The target was large ribosomal subunit protein bL27 from Dichelobacter nodosus.

Target sequence: MAHKKAGGSSRNGRDSKAKRLGIKRFGGELVSAGSILVRQRGTPFHAGENVGMGKDHTLFATATGKVSFSIRGAEKRRFVSVEEIQS

Starting minibinder sequence: SKPEIMLNLIKEAAEVAKIQNDKEKVMSVIKEVLEEEGVSEEDIEYIIKGAKKLFDEGDYEQIFYSLMAYFAQESDDVAIDVLRSLLKKLLQ

Folding the sequences together gives this model.
């Protein structure tokens, strides 16, 4: 047992809801328009192509396609996009 | 900056995974790191399923972008630590 070897965040002092992550989709996953992609507070992720942002900063697909994550631009922002599928 | 560090780590890990072209090793490394971070078995199964698909499609960067996204919701520092651990284990 390697209890002393945990170098990341430790959870053994306080119960929390940190296990619930706001990402609902893995990259490459096919989603339909209206699908929720990310629930978040603030905007750690920004809306890329074919993605809209709701009032609560939830990111949702505006087209049917594959989910794609990226880091781009001069400010190195994190984006969630949907790559629209071809007919 | 932290997003720039993440981007560099993602690109490096993806290139290593591409060159090695060893699906079983890559999935084993991902699973090991997820277990070390205390991710539930349910989430591990979901993540590995998605990573296998992306590997088969040759989209190695999306594997590590998706892992970054999964952990960055907790904190940027955790995501960076995970990406570093993934790269280190891939290179072993």
């Amino acid at each position: 047992m390697a209890h002393k070897k945990a170098g990341g965040s430790s959870r053994n002092g306080r119960d929390s809801k940190a296990k619930r992550l706001g990402i609902k989709r893995f990259g490459g996953e096919l989603v339909s328009a209206g699908s929720i992609l990310v629930r978040q507070r603030g905007t750690p992720f920004h809306a890329g192509e074919n993605v809209g942002m709701g009032k609560d900063h939830t990111l949702f697909a505006t087209a049917t396609g594959k989910v794609s994550f990226s880091i781009r631009g001069a400010e190195k922002r994190r984006f969630v996009s949907v790559e629209e599928i071809q007919s | 900056s932290k997003p720039e560090i993440m981007l560099n780590l993602i690109k490096e890990a993806a290139e290593v995974a591409k060159i090695q072209n060893d699906k079983e090793k890559v999935m084993s490394v991902i699973k090991e790191v997820l277990e070390e971070e205390g991710v539930s078995e349910e989430d591990i199964e979901y993540i590995i399923k998605g990573a296998k698909k992306l590997f088969d499609e040759g989209d190695y960067e999306q594997i590590f972008y998706s892992l970054m996204a999964y952990f960055a919701q907790e904190s940027d520092d955790v995501a960076i630590d995970v990406l570093r651990s993934l790269l280190k284990k891939l290179l072993q």

All structures and binding effects described here were computed, not measured.

The first trial combined P3E, I47Q and Y70D and ranked about the same as the starting design, which remained the parent. In the binder's first helix, Glu3 kept the proline's contact with target Lys76 and added a salt bridge to Arg78. Gln47 lay against target Phe26 as the isoleucine had, and Asp70 paired with target Arg14 and Lys19. Exposed salt bridges often yield little, because water already solvates both partners well.

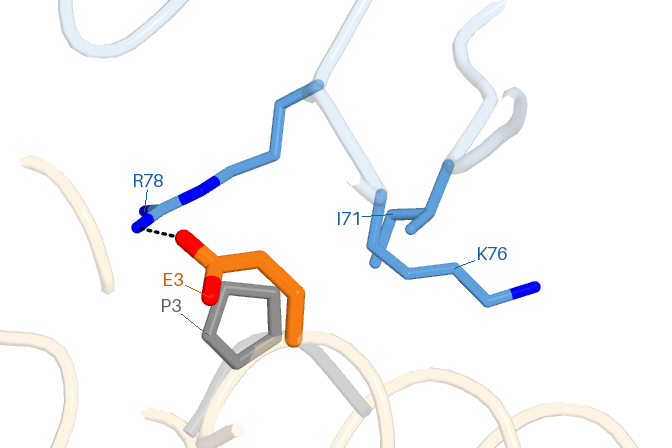
P3E is shown with the old side chain in gray, the new one in orange, and target Ile71, Lys76 and Arg78 in blue. In every panel, a dashed line is a polar contact in that particular model; a bond that most other predictions lack is treated as absent in the text.

Trial 2, with Y46V, M68T and E74D, was predicted to bind far more weakly. In helix 3, Tyr46 had covered target Phe26 and hydrogen-bonded to its backbone and to Glu29, whereas valine touched only target Leu21. Thr68 gave up the methionine's contacts with target Ile71 and Arg78. These losses probably outweighed the new salt bridges, including one from Asp74 to target Lys17.

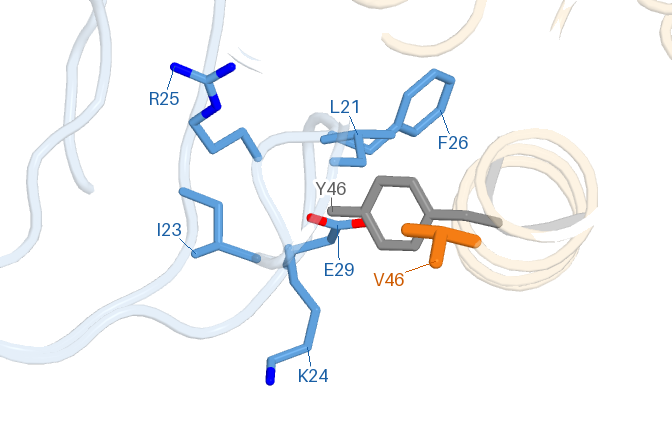
Y46V is shown near target Leu21, Phe26 and Glu29.

Predicted affinity increased in trial 3 with Y65L, Q73M and V78A, and this design became the parent. In helix 4, Gln73 had touched only target Ile23, while methionine also reached Gly22, Val38, Gln40, Pro44 and Phe45. A flexible, nonpolar side chain plausibly suited that largely hydrophobic patch, though its effect was not isolated. Leu65 kept the tyrosine's contacts with target Phe69, Ser70 and Ile71, and binder position 78 stayed off the interface.

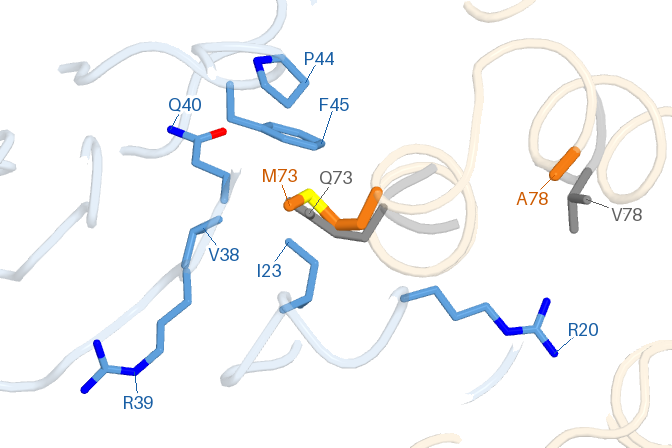
Q73M and V78A are shown with target Ile23, Val38, Gln40, Pro44 and Phe45.

Trial 4 introduced Q62E, F71Q and M73K and ranked far worse. The model could not place this binder reliably, so only the old contacts offered clues. Gln62 had hydrogen-bonded to the backbone of target Phe69, and Phe71 had merely grazed target Arg20. Putting a charge at position 62, or into the hydrophobic patch occupied by Met73, may have been costly.

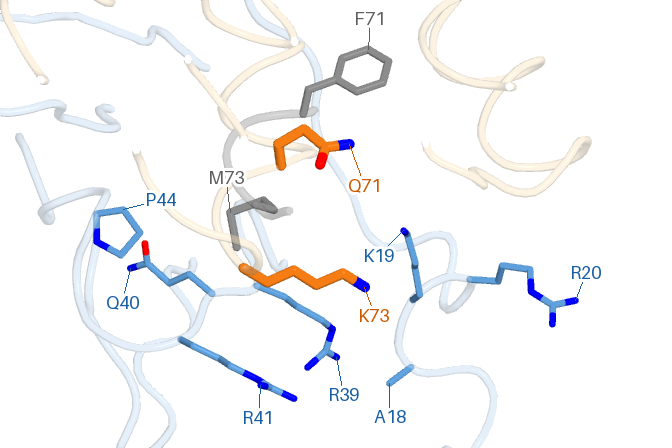
M73K and F71Q are shown near target Arg20, Arg39, Gln40 and Pro44.

Together, P3V, L65Y and S66G were predicted to diminish binding in trial 5. Val3 reached more of the target than proline had, and Tyr65 added a hydrogen bond to the backbone of target Ile71. Gly66, however, lost the serine's hydrogen bond to the backbone of target Gly27 and most of its packing. Glycine also tends to destabilize helices, making it a likely cause.

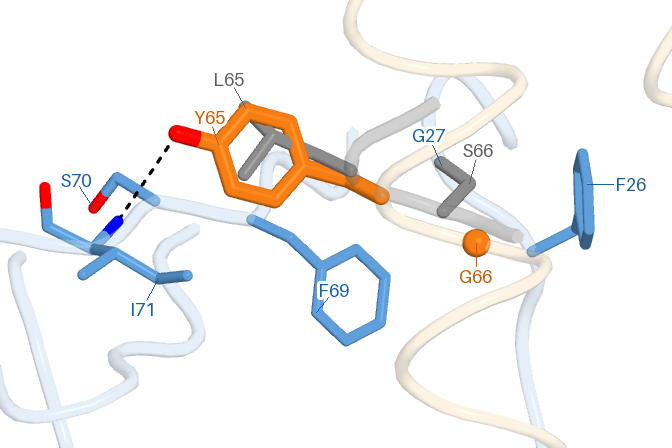
L65Y and S66G are shown with target Phe26, Gly27, Phe69 and Ile71.

By the model, N8E, M73E and R84K made the trial 6 design far less likely to bind. Binder positions 8 and 84 had no stable target contact before or after. Glu73 only brushed target Leu37, Val38 and Arg39, abandoning the methionine's broad packing, perhaps because a carboxylate is expensive to bury.

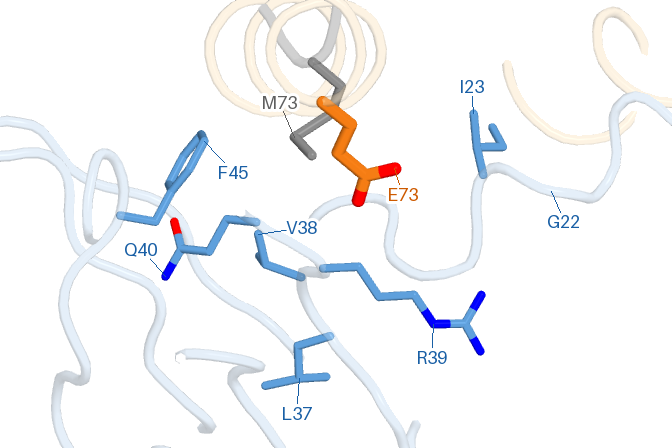
M73E is shown among target Ile23, Leu37, Val38, Arg39 and Phe45.

Trial 7 brought M6E, G50Q and R84E, ranked better and supplied the next parent. Met6 had hardly reached the target, but Glu6 formed a salt bridge with its Arg78. Gln50 rested against target Phe26, which the glycine had only skimmed, and may also have steadied helix 3. Glu84 made no lasting contact. Any of the three could have contributed.

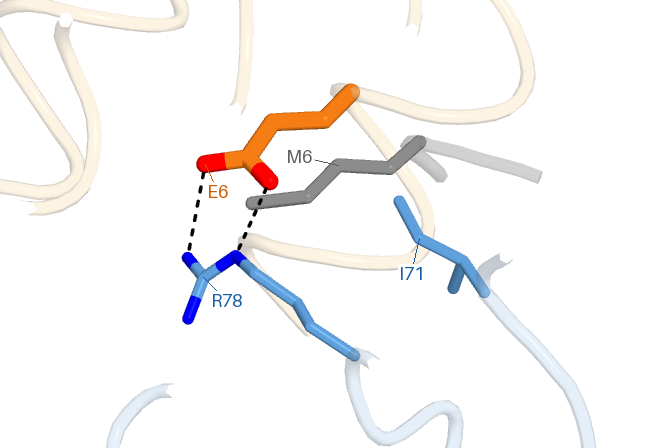
M6E is shown beside target Ile71 and Arg78.

With L7Y, Q62V and L65M in trial 8, predicted affinity decreased sharply. Tyr7 and Met65 preserved their predecessors' packing, but Val62 touched only target Gly27, losing the glutamine's contact with Ser68 and its hydrogen bond to the Phe69 backbone. As in trial 4, the binder had lost a side-chain hydrogen-bond donor here, which suggested that the amide mattered.

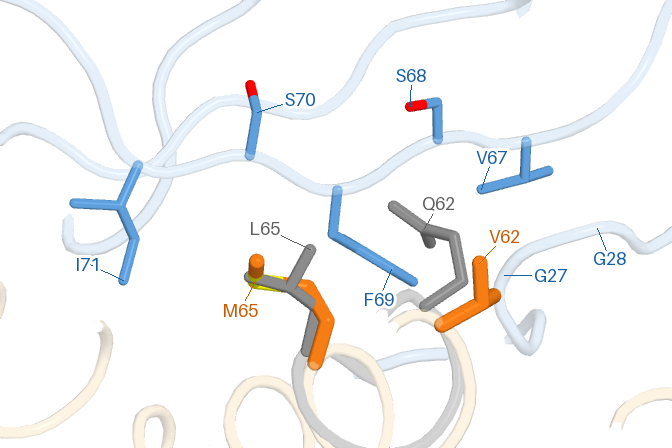
L65M and Q62V are shown with target Gly27, Ser68, Phe69 and Ile71.

A51S, alone in trial 9, was predicted to bind slightly more tightly and was carried forward. Both alanine and serine at this helix 3 position made only marginal contact with target Phe26, so the contacts did not explain the gain.

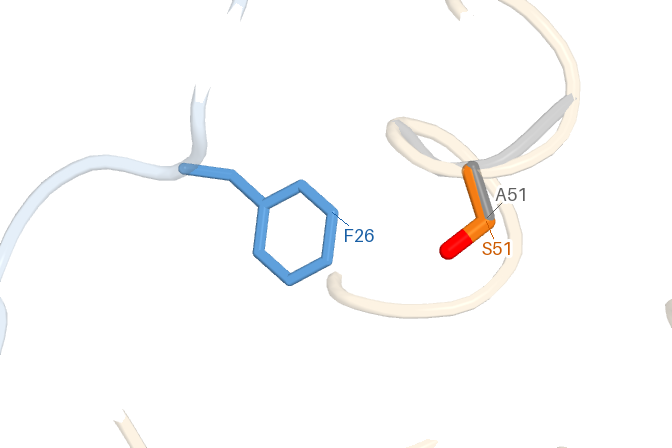
A51S is shown next to target Phe26.

Trial 10 tested P3E, I19E and D81E and ranked slightly worse than the new parent. Glu3 gained a salt bridge to target Arg78 but lost the contact that proline now made with Ile71. Binder positions 19 and 81 lay away from the target, although a charge replacing Ile19 might have affected the binder's own fold.

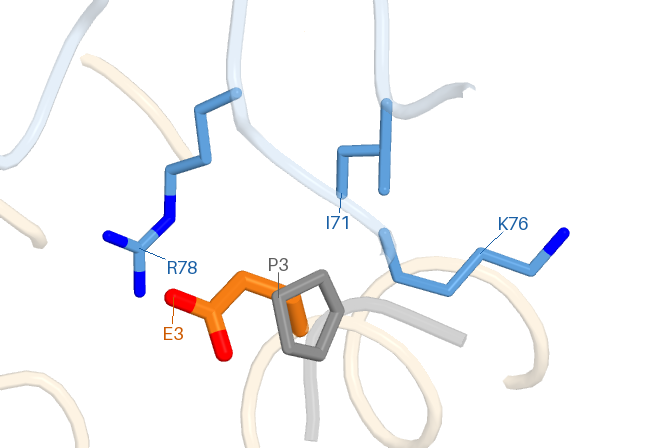
P3E is shown with target Ile71, Lys76 and Arg78.

In trial 11, P3D, I63F and F71Y were predicted to diminish binding greatly. Asp3 paired with target Arg78 but lost the proline's packing, while Phe63 pressed against target Phe26 and Tyr71 reached target Leu21. The binder shifted, and its Leu54 came away from target Phe26 and Gly27. The added bulk at position 63 may have crowded that area.

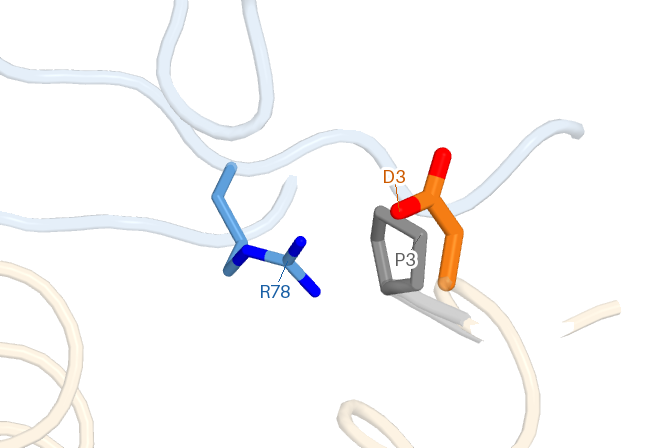
P3D is shown near target Arg78, with the old binder superimposed on the new pose.

L7E, Q50R and S66G ranked far worse in trial 12. Glu7 added a salt bridge to target Lys76, and Arg50 extended from target Phe26 to Glu29. Yet Gly66 again removed the hydrogen bond to target Gly27, and binder Pro3 and Glu4 lost packing. A second setback involving S66G strengthened the case for serine without proving it.

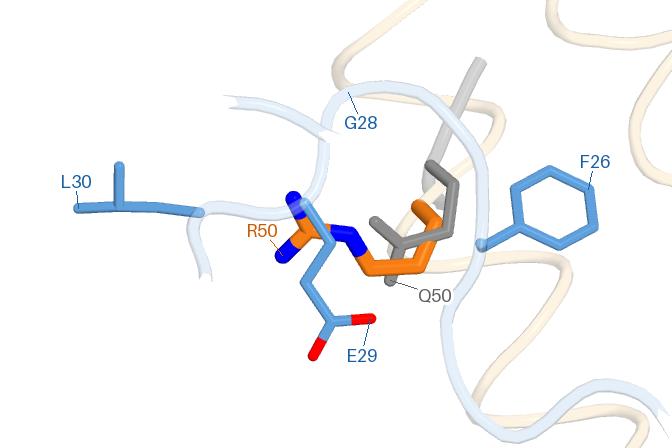
Q50R is shown with target Phe26, Gly28, Glu29 and Leu30.

Predicted affinity decreased slightly in trial 13, which combined P3E, D43E and Q50A. Glu3 again traded target Ile71 for a salt bridge with Arg78, and Glu43 newly touched target Leu21. Ala50 still met target Phe26, but its smaller side chain may have covered the ring less fully.

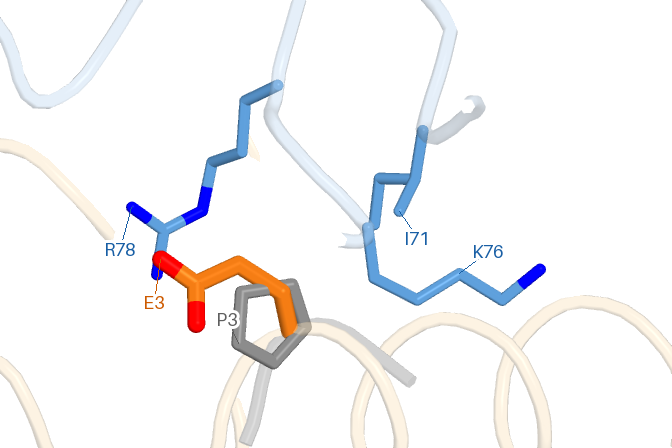
P3E is shown alongside target Ile71, Lys76 and Arg78.

Trial 14, carrying Y46H, A69W and D76Q, was much less likely to bind, by the model. His46 kept a hydrogen bond to target Glu29 but lost the tyrosine's hold on Phe26. In helix 5, Gln76 gave up the salt bridge to target Arg78. Ala69 had fitted against target Ile23, Phe45 and Phe69, and although tryptophan retained the latter two, it may have been too large for the space.

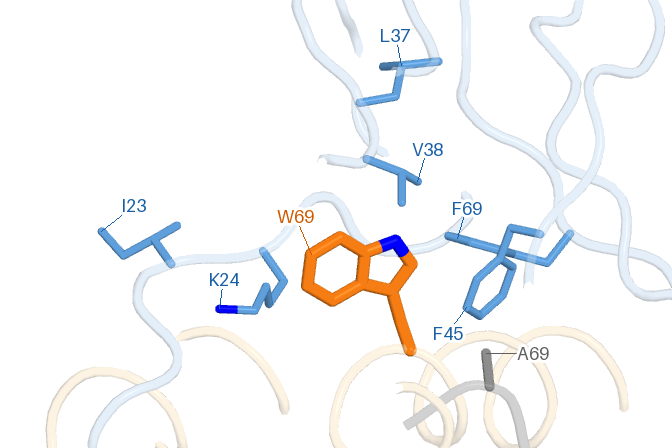
A69W is shown among target Ile23, Lys24, Val38, Phe45 and Phe69.

E37Q, L65Y and M73Q left predicted affinity essentially unchanged in trial 15. Gln73 kept only target Gly22 and Phe45 from the methionine's patch. New hydrogen bonds, from Tyr65 to the target Ile71 backbone and from the Gln37 backbone to target Lys17, may have compensated. Two mutations from trial 3 were thus reversed without a net cost, a warning against crediting that gain to Met73 alone.

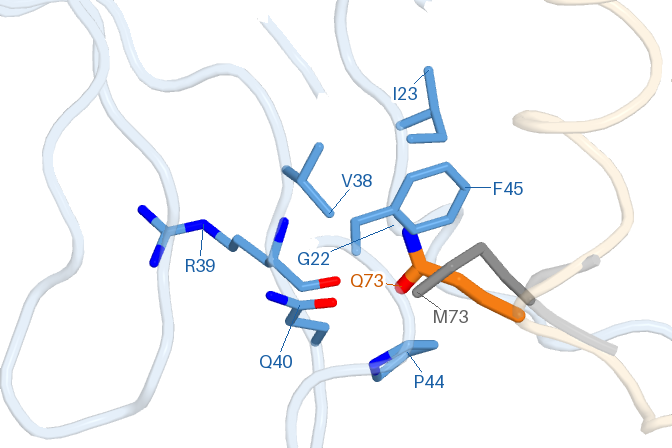
M73Q is shown with target Gly22, Val38, Pro44 and Phe45.

Trial 16 made L7Y, E37D and M73F and ranked about level with the parent. Phe73 retained the methionine's contacts except target Pro44, consistent with a patch that accepted varied uncharged side chains. Tyr7 added packing against target Lys76 and Asp37 paired with target Arg20, while binder Pro3 lost its contacts. Tolerance of L7Y here pointed further toward Q62V as the problem in trial 8.

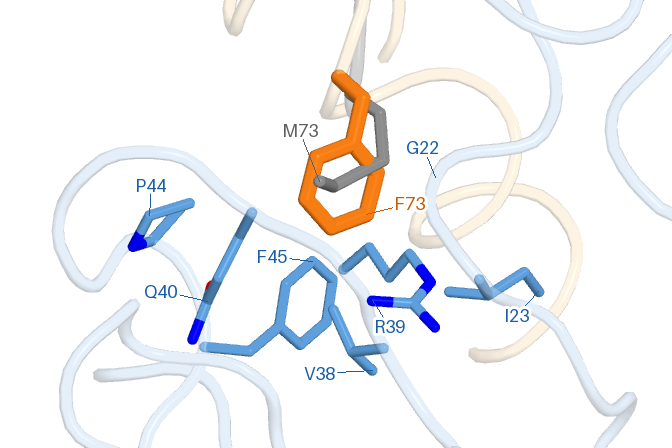
M73F is shown with target Gly22, Val38, Gln40, Pro44 and Phe45.

P3E by itself, in trial 17, made no appreciable difference to predicted binding and was not kept. Glu3 once more formed the salt bridge to target Arg78 and lost the contact with Ile71, apparently an even exchange.

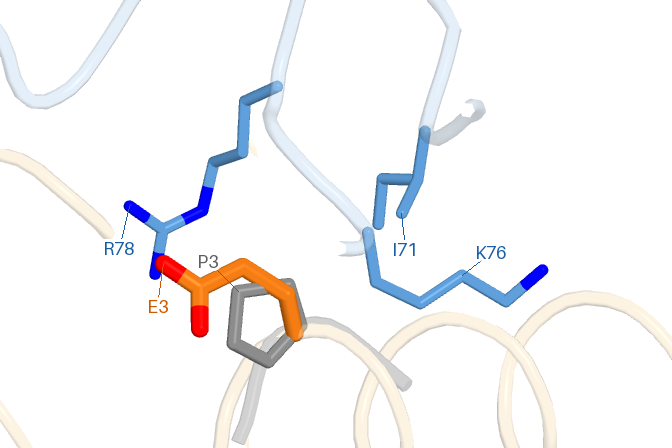
P3E is shown facing target Ile71, Lys76 and Arg78.

The best design was the one from trial 9, which ranked far better than the start and had a confidently predicted interface. It carried M6E, G50Q, A51S, Y65L, Q73M, V78A and R84E.

Final sequence: SKPEIELNLIKEAAEVAKIQNDKEKVMSVIKEVLEEEGVSEEDIEYIIKQSKKLFDEGDYEQIFLSLMAYFAMESDDAAIDVLESLLKKLLQ

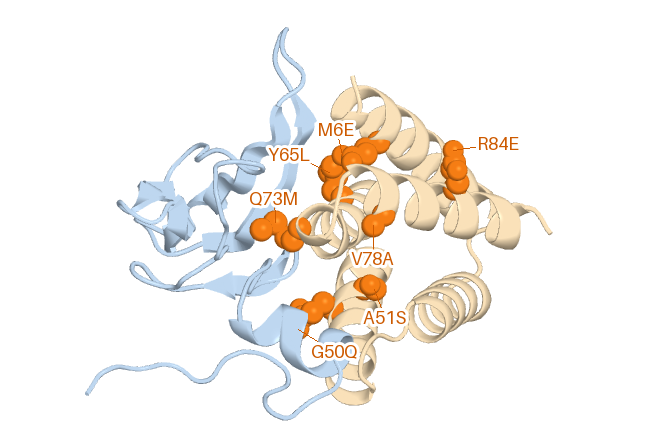
The final complex is shown with the target in pale blue, the binder in pale orange, and side chains that differ from the start as orange spheres.

The predictions favored a binder that surrounded target Phe26 with Tyr46, Ile47, Gln50 and Leu54 from helix 3, and that hydrogen-bonded to the target backbone through Tyr46, Gln62 and Ser66. Along helix 4, they favored leucine or tyrosine at 65, methionine at 68, a small residue at 69 and an uncharged one at 73, together covering target Phe45, Phe69 and Ile71. At the edges, binder Glu6 and Asp76 paired with target Arg78, and binder Glu57 with target Lys66, while another acid at position 3 added nothing.

Most mutations came in groups, so the cautions remained inferences. The predictions disfavored designs with a charge at binder position 73, glycine at 66, bulky aromatics at 63 or 69, or replacements for Tyr46 and Gln62. New peripheral salt bridges did not rescue designs that lost central packing or hydrogen bonds to the target backbone.